The target is a DUF892 family protein from Geminicoccus.

Target sequence: MPIHTLEDLYAQQLQDLFCGETQLCELVPTLRAAAGHKDLDKIFGDWIEQGLQRRHMLEQILGELGQETVASTASPIACIAQASEALIESIPEQDLRDAGLIAVAQRVTHYREAGYRALAPFAIFMKRKHDQHFIENSARESREAGEQLAQLATRTMHRAAAASYQMAG

Starting minibinder sequence: MSEEEEALEKQRREHPILYKYLEKLLEKLEGYMSPEEVERVRRLLNQPEFVDFAAAFKILRSVEKRIEAAAQ

The predicted pose of the binder on its target:
């Protein structure tokens, strides 16, 4: 589809985010089911709720722009999903698996934050205040999720290391 | 096959992991829910026009938070 205007580009970028959030809605339940640490389980629960809300809001904004949502396109989330499945299958020990899941989840937060941050100037220029609020909040929430995961990784690294140590002993 | 059943099956095929996840979560939490809560979630997951995943999970998430708070 040709892109001739700033509004066309904004809509295209919103479609990319909608696709990504849709794919995340299918991914995060699998990550949550594989998580053992209570705080990691809680973070993924929050992600599912946020992702469903974000998907709904993106669909609403696209509708206001006269756009249909495009189901399933290739996206970086598909690559992360494949990596997540392989990771889950390759790490039977729970504490070590949690460390791997946290690393995957951090990549997801960077993808989400970048996507929403890129849209903020569009919403500001087009004077779409409700869009701007949603976009800026979603970028902030994604950054904060990455910080939470980084802190969790630090707090749980000794557990992951101990799992390897016990296997050797 | 009714038009409603066909539309519902299409939505289930579009989001198979999410749909299955929410069904399993409802089964897990059912014993902690009122009959009204259970019926509400079942209705949201089986609406012919669209499956309201967001509303369904919001109810289930609130039940999870209730259980977590009670365990403290």
């Amino acid at each position: 589809m040709p892109i001739h205007t700033l509004e066309d580009l904004y809509a295209q970028q919103l479609q990319d985010l909608f696709c990504g959030e849709t794919q995340l809605c299918e991914l995060v339940p699998t990550l949550r089911a594989a998580a053992g640490h209570k705080d990691l389980d809680k973070i993924f629960g929050d992600w599912i709720e946020q992702g469903l809300q974000r998907r709904h809001m993106l669909e609403q904004i696209l509708g206001e722009l006269g756009q249909e949502t495009v189901a399933s396109t290739a996206s970086p989330i598909a690559c992360i999903a494949q990596a997540s499945e392989a990771l889950i299958e390759s790490i039977p020990e729970q504490d070590l698996r949690d460390a791997g899941l946290i690393a995957v989840a951090q990549r997801v937060t960077h993808y989400r934050e970048a996507g929403y941050r890129a849209l903020a100037p569009f919403a500001i220029f087009m004077k779409r205040k409700h869009d701007q609020h949603f976009i800026e909040n979603s970028a902030r929430e994604s950054r904060e999720a990455g910080e939470q995961l980084a802190q969790l990784a630090t707090r749980t690294m000794h557990r992951a290391a101990a799992a390897s140590y016990q296997m050797a002993g | 096959m009714s038009e409603e059943e066909e539309a519902l099956e299409k939505q289930r095929r579009e989001h198979p992991i999410l749909y299955k996840y929410l069904e399993k979560l409802l089964e897990k939490l059912e014993g902690y829910m009122s009959p009204e809560e259970v019926e509400r979630v079942r209705r949201l997951l089986n609406q012919p026009e669209f499956v309201d995943f967001a509303a369904a999970f919001k109810i289930l998430r609130s039940v999870e938070k209730r259980i977590e708070a009670a365990a403290q």

All structures and changes in binding described here are computational predictions, and none has been checked by experiment.

## Step 1: Tyr21Lys, Phe57Leu and Glu64Leu

Replacing these three binder residues together is computed to be unfavorable. In the starting design, Tyr21 lies against the target's Pro29 and Ile48 and hydrogen-bonds to its Arg32. Phe57 covers the target's Ile48, Glu49 and Leu52, and Glu64 forms a salt bridge with the same Arg32. The variant cannot be placed reliably on the target. Losing aromatic surface and charge pairing could both matter, but their effects cannot be separated. The starting design stays.

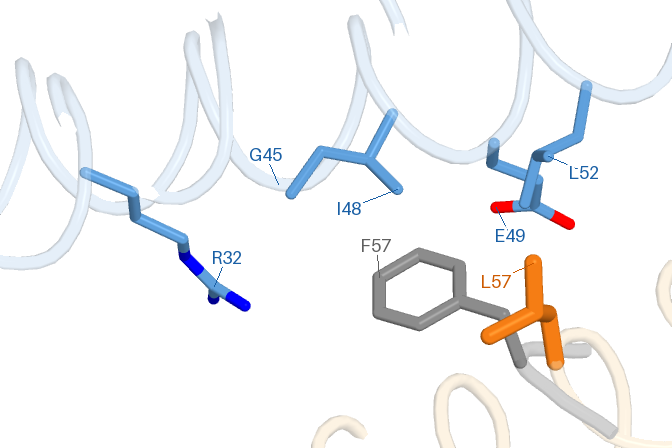
Phe57Leu, overlaid on the earlier pose near target Ile48, Glu49 and Leu52, with the old side chain gray, the new one orange and target residues blue. Throughout, dashed lines are the polar contacts of just the one model drawn; the text goes by what most predictions agree on, which may be fewer bonds.

## Step 2: His15Phe

Predicted binding improves with His15Phe, in a binder loop. Histidine only grazes the target's Thr22, Glu26 and Arg55, whereas phenylalanine packs against them. Even charged side chains have nonpolar stems, which probably suit the larger, more hydrophobic ring. This becomes the best design so far.

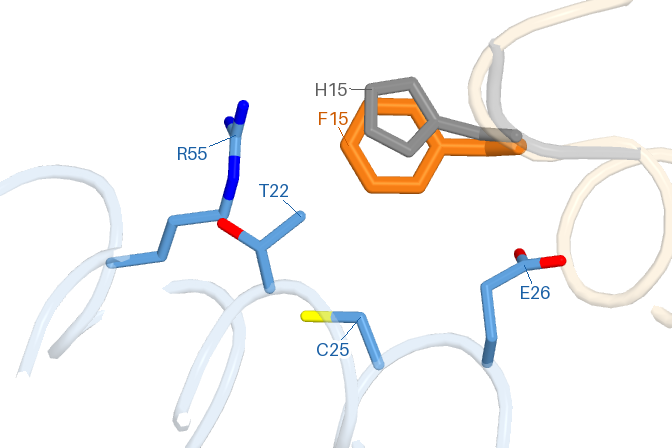
His15Phe beside target Thr22, Glu26 and Arg55.

## Step 3: Glu64Arg

Glu64Arg, in the binder's fourth helix, is computed to be strongly unfavorable. The glutamate pairs with the target's Arg32, and with arginine in its place no dependable pose emerges. The reversal likely turns attraction into repulsion, and Glu64 is retained.

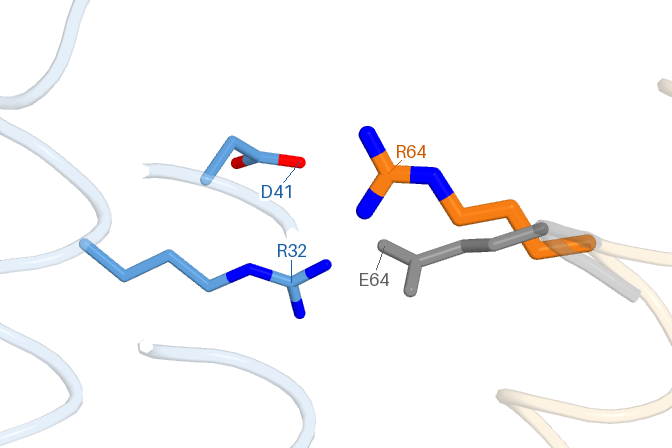
Glu64Arg with target Arg32 and Asp41.

## Step 4: Leu18Tyr

With Leu18Tyr in the binder's second helix, predicted binding falls sharply. The backbone hydrogen bond to the target's Glu26 survives, and the ring adds packing on the target's Pro29, Ile48 and Leu52. These contacts do not explain the loss, a reminder that touching more of the target need not help. Leu18 stays.

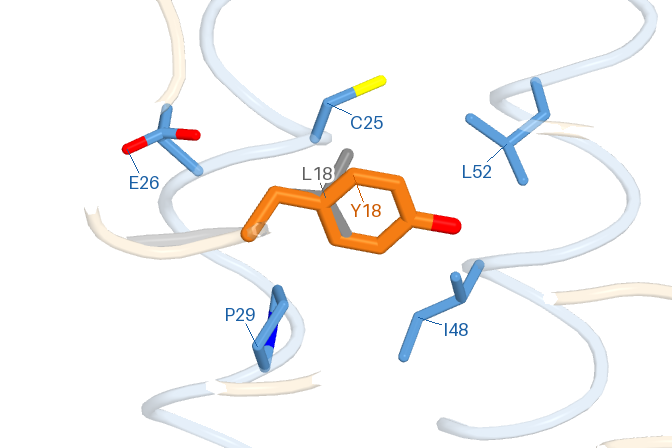
Leu18Tyr among target Glu26, Pro29, Ile48 and Leu52.

## Step 5: Ala54Val

Ala54Val, in the binder's fourth helix, is computed to be favorable. Alanine scarcely reaches the target's Leu52, while valine rests on both Leu52 and Gln53. Nearby, binder Phe50 now packs on the target's Leu52 and Arg55, and binder Val51 on its His56. The branched side chain seems to fill a gap and help this stretch of helix settle. Val54 is carried forward.

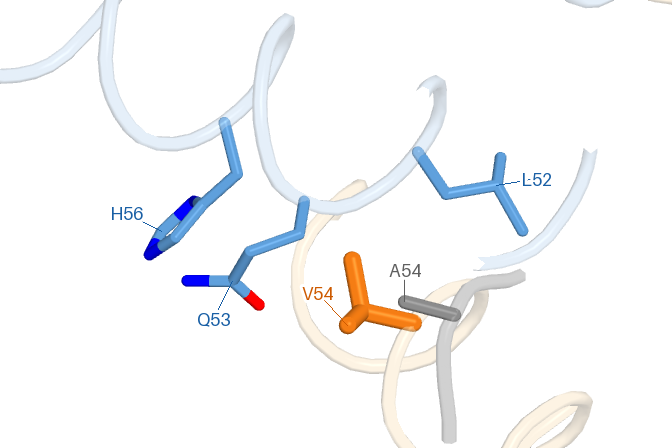
Ala54Val next to target Leu52, Gln53 and His56.

## Step 6: Arg61Gln

Predicted binding is greatly reduced by Arg61Gln. This fourth-helix arginine forms a salt bridge with the target's Asp46, hydrogen-bonds to the backbone of its Lys42 and lies over its Gly45. The variant has no trustworthy pose. Arginine's reach and charge apparently outweigh the cost of sitting near the target's positive Arg32, and it is kept.

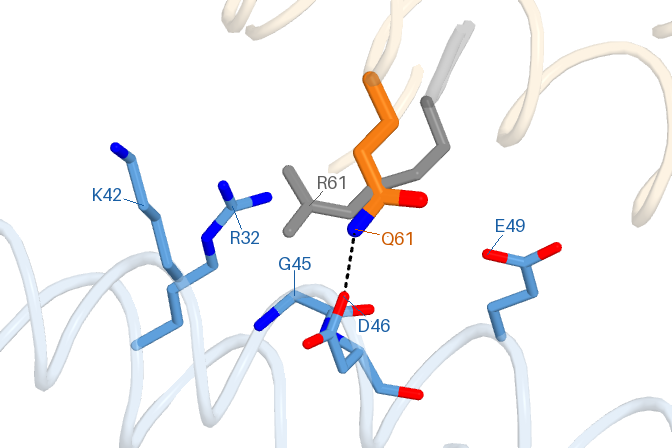
Arg61Gln with target Arg32, Lys42, Gly45 and Asp46.

## Step 7: Phe15His, Ile17Asn and Val51Arg

This combination is computed to be highly unfavorable. Beforehand, binder Phe15 has the packing gained in step 2, Ile17 meets the target's Glu26 through side-chain packing and a backbone hydrogen bond, and Val51 touches the target's His56. Afterward, the binder's placement is uncertain. Each replacement makes a hydrophobic contact residue more polar, a plausible shared cause, and none is adopted.

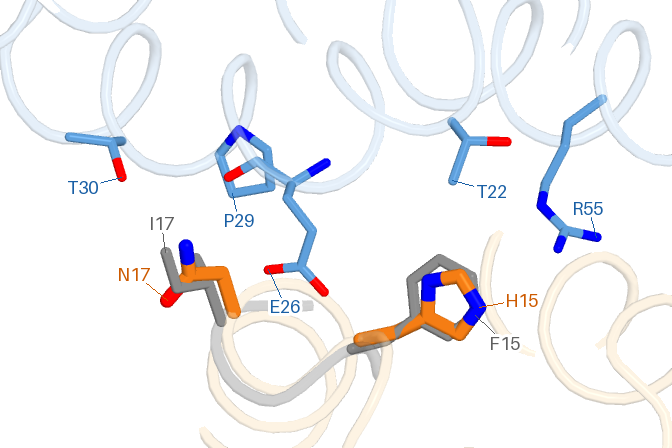
Phe15His and Ile17Asn, overlaid on the earlier pose near target Thr22, Glu26, Thr30 and Arg55.

## Step 8: Phe15His, Glu30Lys and Val54Ala

Together these replacements bring a large drop in predicted binding. Binder His15 again only brushes the target, Ala54 keeps the target's Leu52 but loses its Gln53, and the packing by binder Phe50 and Val51 disappears. Binder position 30 makes no lasting contact with either side chain. Undoing steps 2 and 5 probably explains much of the drop, and the variant is set aside.

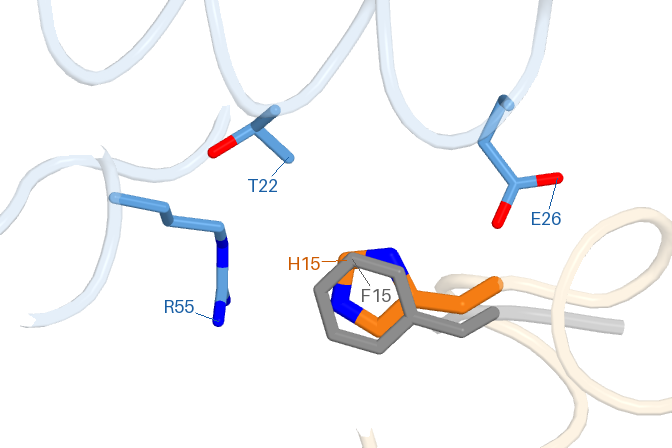
Phe15His beside target Thr22, Glu26 and Arg55.

## Step 9: Glu64Tyr

Glu64Tyr is computed to be very unfavorable. Tyrosine cannot form the salt bridge to the target's Arg32, and the model finds no convincing pose. Since a neutral residue fares badly as well as a positive one, the negative charge itself appears to matter. Glu64 remains.

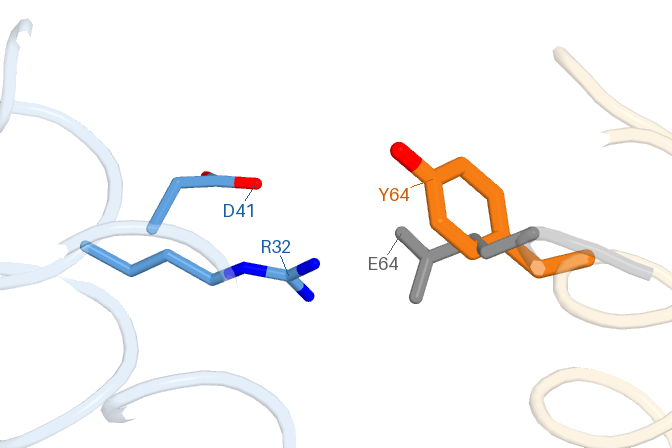
Glu64Tyr with target Arg32 and Asp41.

## Step 10: Phe57Tyr and Ile59Val

Predicted binding is improved by this pair in the binder's fourth helix. Tyr57 preserves the ring's packing on the target's Ile48, Glu49 and Leu52, and adds hydrogen bonds to the target's Arg32 and Gly45 backbone. Binder Lys65 also gains a salt bridge with the target's Asp46. Position 59 has no steady contact before or after, so the new hydroxyl is the likelier cause, though it is not tested alone. Both replacements enter the best design so far.

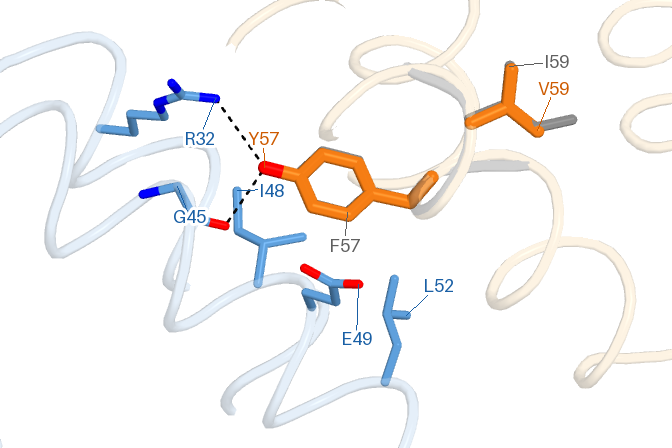
Phe57Tyr and Ile59Val, with target Arg32, Gly45, Ile48, Glu49 and Leu52.

## Step 11: Lys58Arg

Lys58Arg leaves predicted binding essentially unchanged. On the binder's fourth helix, lysine hardly meets the target's Glu49, whereas arginine packs on it, forms a salt bridge with it and hydrogen-bonds to the target's Gln53. Such polar contacts may only repay the cost of displacing water. Lys58 is retained.

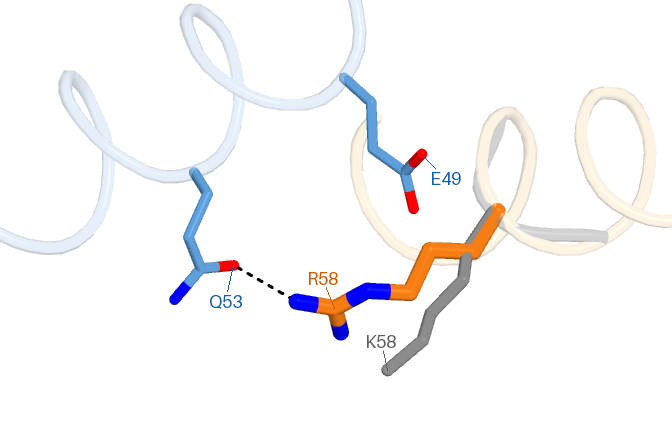
Lys58Arg facing target Glu49 and Gln53.

## Step 12: Val54Leu, Lys58Arg and Ile67Val

These replacements are computed to be about neutral overall. Like valine, binder Leu54 rests on the target's Leu52 and Gln53. Arg58 repeats its contacts from step 11, and position 67 makes no steady contact. Binder Phe50 gains the target's Cys25, while binder Phe15, Leu18 and Glu68 lose packing on target Arg55, Leu52 and Lys42, respectively. Gains and losses may cancel, and the best design so far stands.

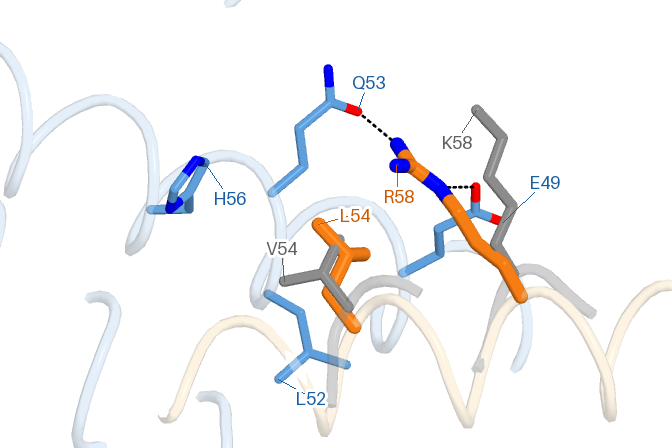
Val54Leu and Lys58Arg near target Glu49, Leu52, Gln53 and His56.

## Step 13: Pro16Asn, Leu18Tyr and Tyr57Phe

Predicted binding is much reduced with this set, and no reliable pose is found. Binder Pro16 only skims the target's Glu26, but Leu18 by now packs on the target's Leu52, and Tyr57 supplies hydrogen bonds that phenylalanine cannot. Leu18Tyr was strongly unfavorable alone, so it may contribute here too. Nothing is carried forward.

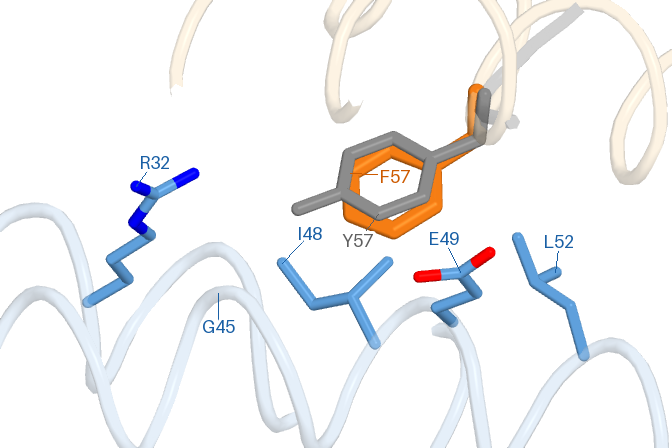
Tyr57Phe, overlaid on the earlier pose near target Arg32, Gly45, Ile48 and Leu52.

## Step 14: Val54Gly

Val54Gly is computed to be unfavorable. Glycine loses the target's Gln53 and makes only faint contact with its Leu52. Binder Phe53 gains packing on that leucine, but binder Leu18 and Phe50 lose theirs, and Phe50 also leaves the target's Arg55. Position 54 seems to need some nonpolar bulk, and glycine may also loosen the helix. Valine stays.

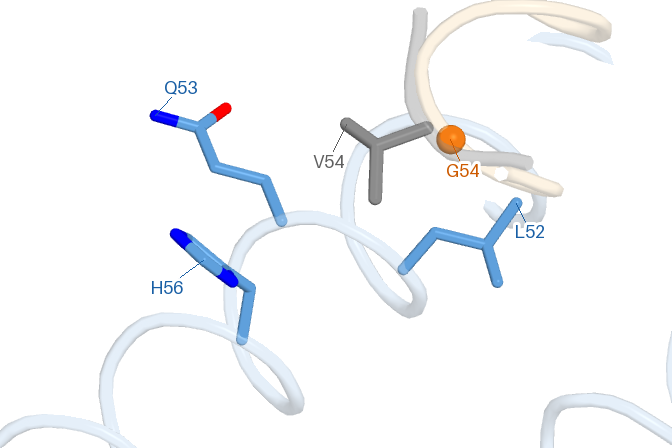
Val54Gly next to target Leu52, Gln53 and His56.

## Step 15: Ile17Gln, Val54Ala and Tyr57Phe

Combining these replacements reduces predicted binding. Binder Gln17 keeps the contacts with the target's Glu26 and reaches its Thr30, but Ala54 loses most of valine's packing and Phe57 lacks tyrosine's hydrogen bonds. Among other shifts, binder Lys65 loses its salt bridge to target Asp46, while binder Arg61 gains one to target Glu49. The result fits the reversal of earlier gains, though no single replacement is isolated. The variant is dropped.

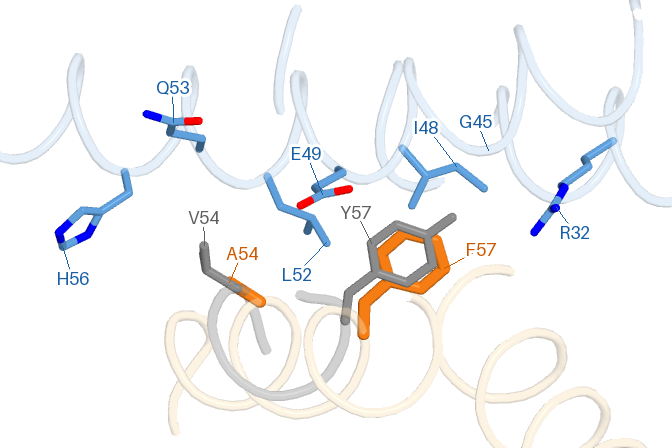
Tyr57Phe and Val54Ala with target Arg32, Gly45, Leu52 and Gln53.

## Step 16: Pro16Ser, Leu44Gly and Asp52Gly

This trio is computed to be favorable. Binder Ser16, like proline, just grazes the target's Glu26. Binder positions 44 and 52, in the third and fourth helices, make no steady target contact before or after. The contacts therefore leave the gain unexplained, and all three replacements are kept as a group.

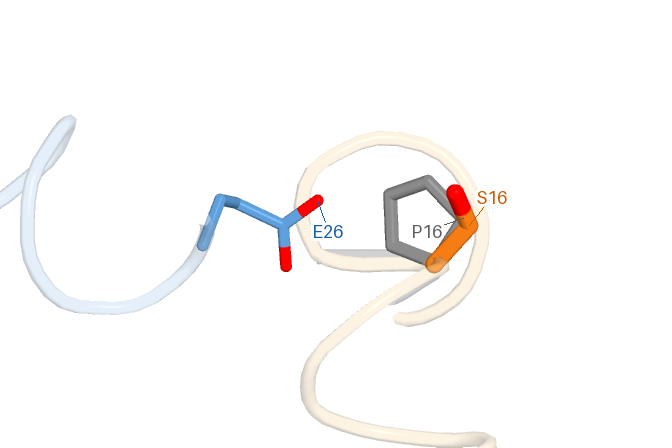
Pro16Ser near target Glu26.

## The final design and its target

The design from step 16 is the best overall, with a confidently modelled interface and predicted binding far better than at the start. It carries His15Phe, Pro16Ser, Leu44Gly, Asp52Gly, Ala54Val, Phe57Tyr and Ile59Val.

Final sequence: MSEEEEALEKQRREFSILYKYLEKLLEKLEGYMSPEEVERVRRGLNQPEFVGFVAAYKVLRSVEKRIEAAAQ

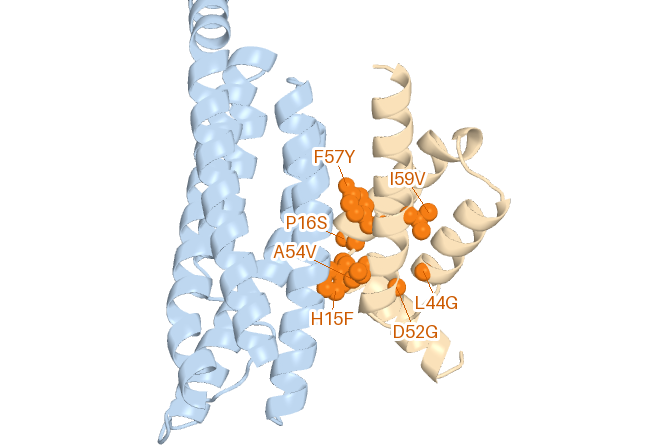
The final complex, with the target pale blue, the binder pale orange and side chains that differ from the start as orange spheres.

The predictions favor hydrophobic packing across the target's helices, especially around its Ile48 and Leu52. On the binder, that means a medium-sized aliphatic residue such as valine at 54, leucine at 18, and tyrosine at 57, where it can both pack and hydrogen-bond. Binder Tyr21, Phe50 and Val51 extend this surface, and Phe15 and Ile17 cover the area around the target's Glu26.

They also favor matched charges: glutamate at binder position 64 for the target's Arg32, and arginine at 61, supported by Lys65, for its Asp46. They disfavor removing the charge at 61 or 64, tyrosine at 18, histidine at 15, and alanine or glycine at 54. An extra salt bridge from position 58 brings no clear predicted benefit.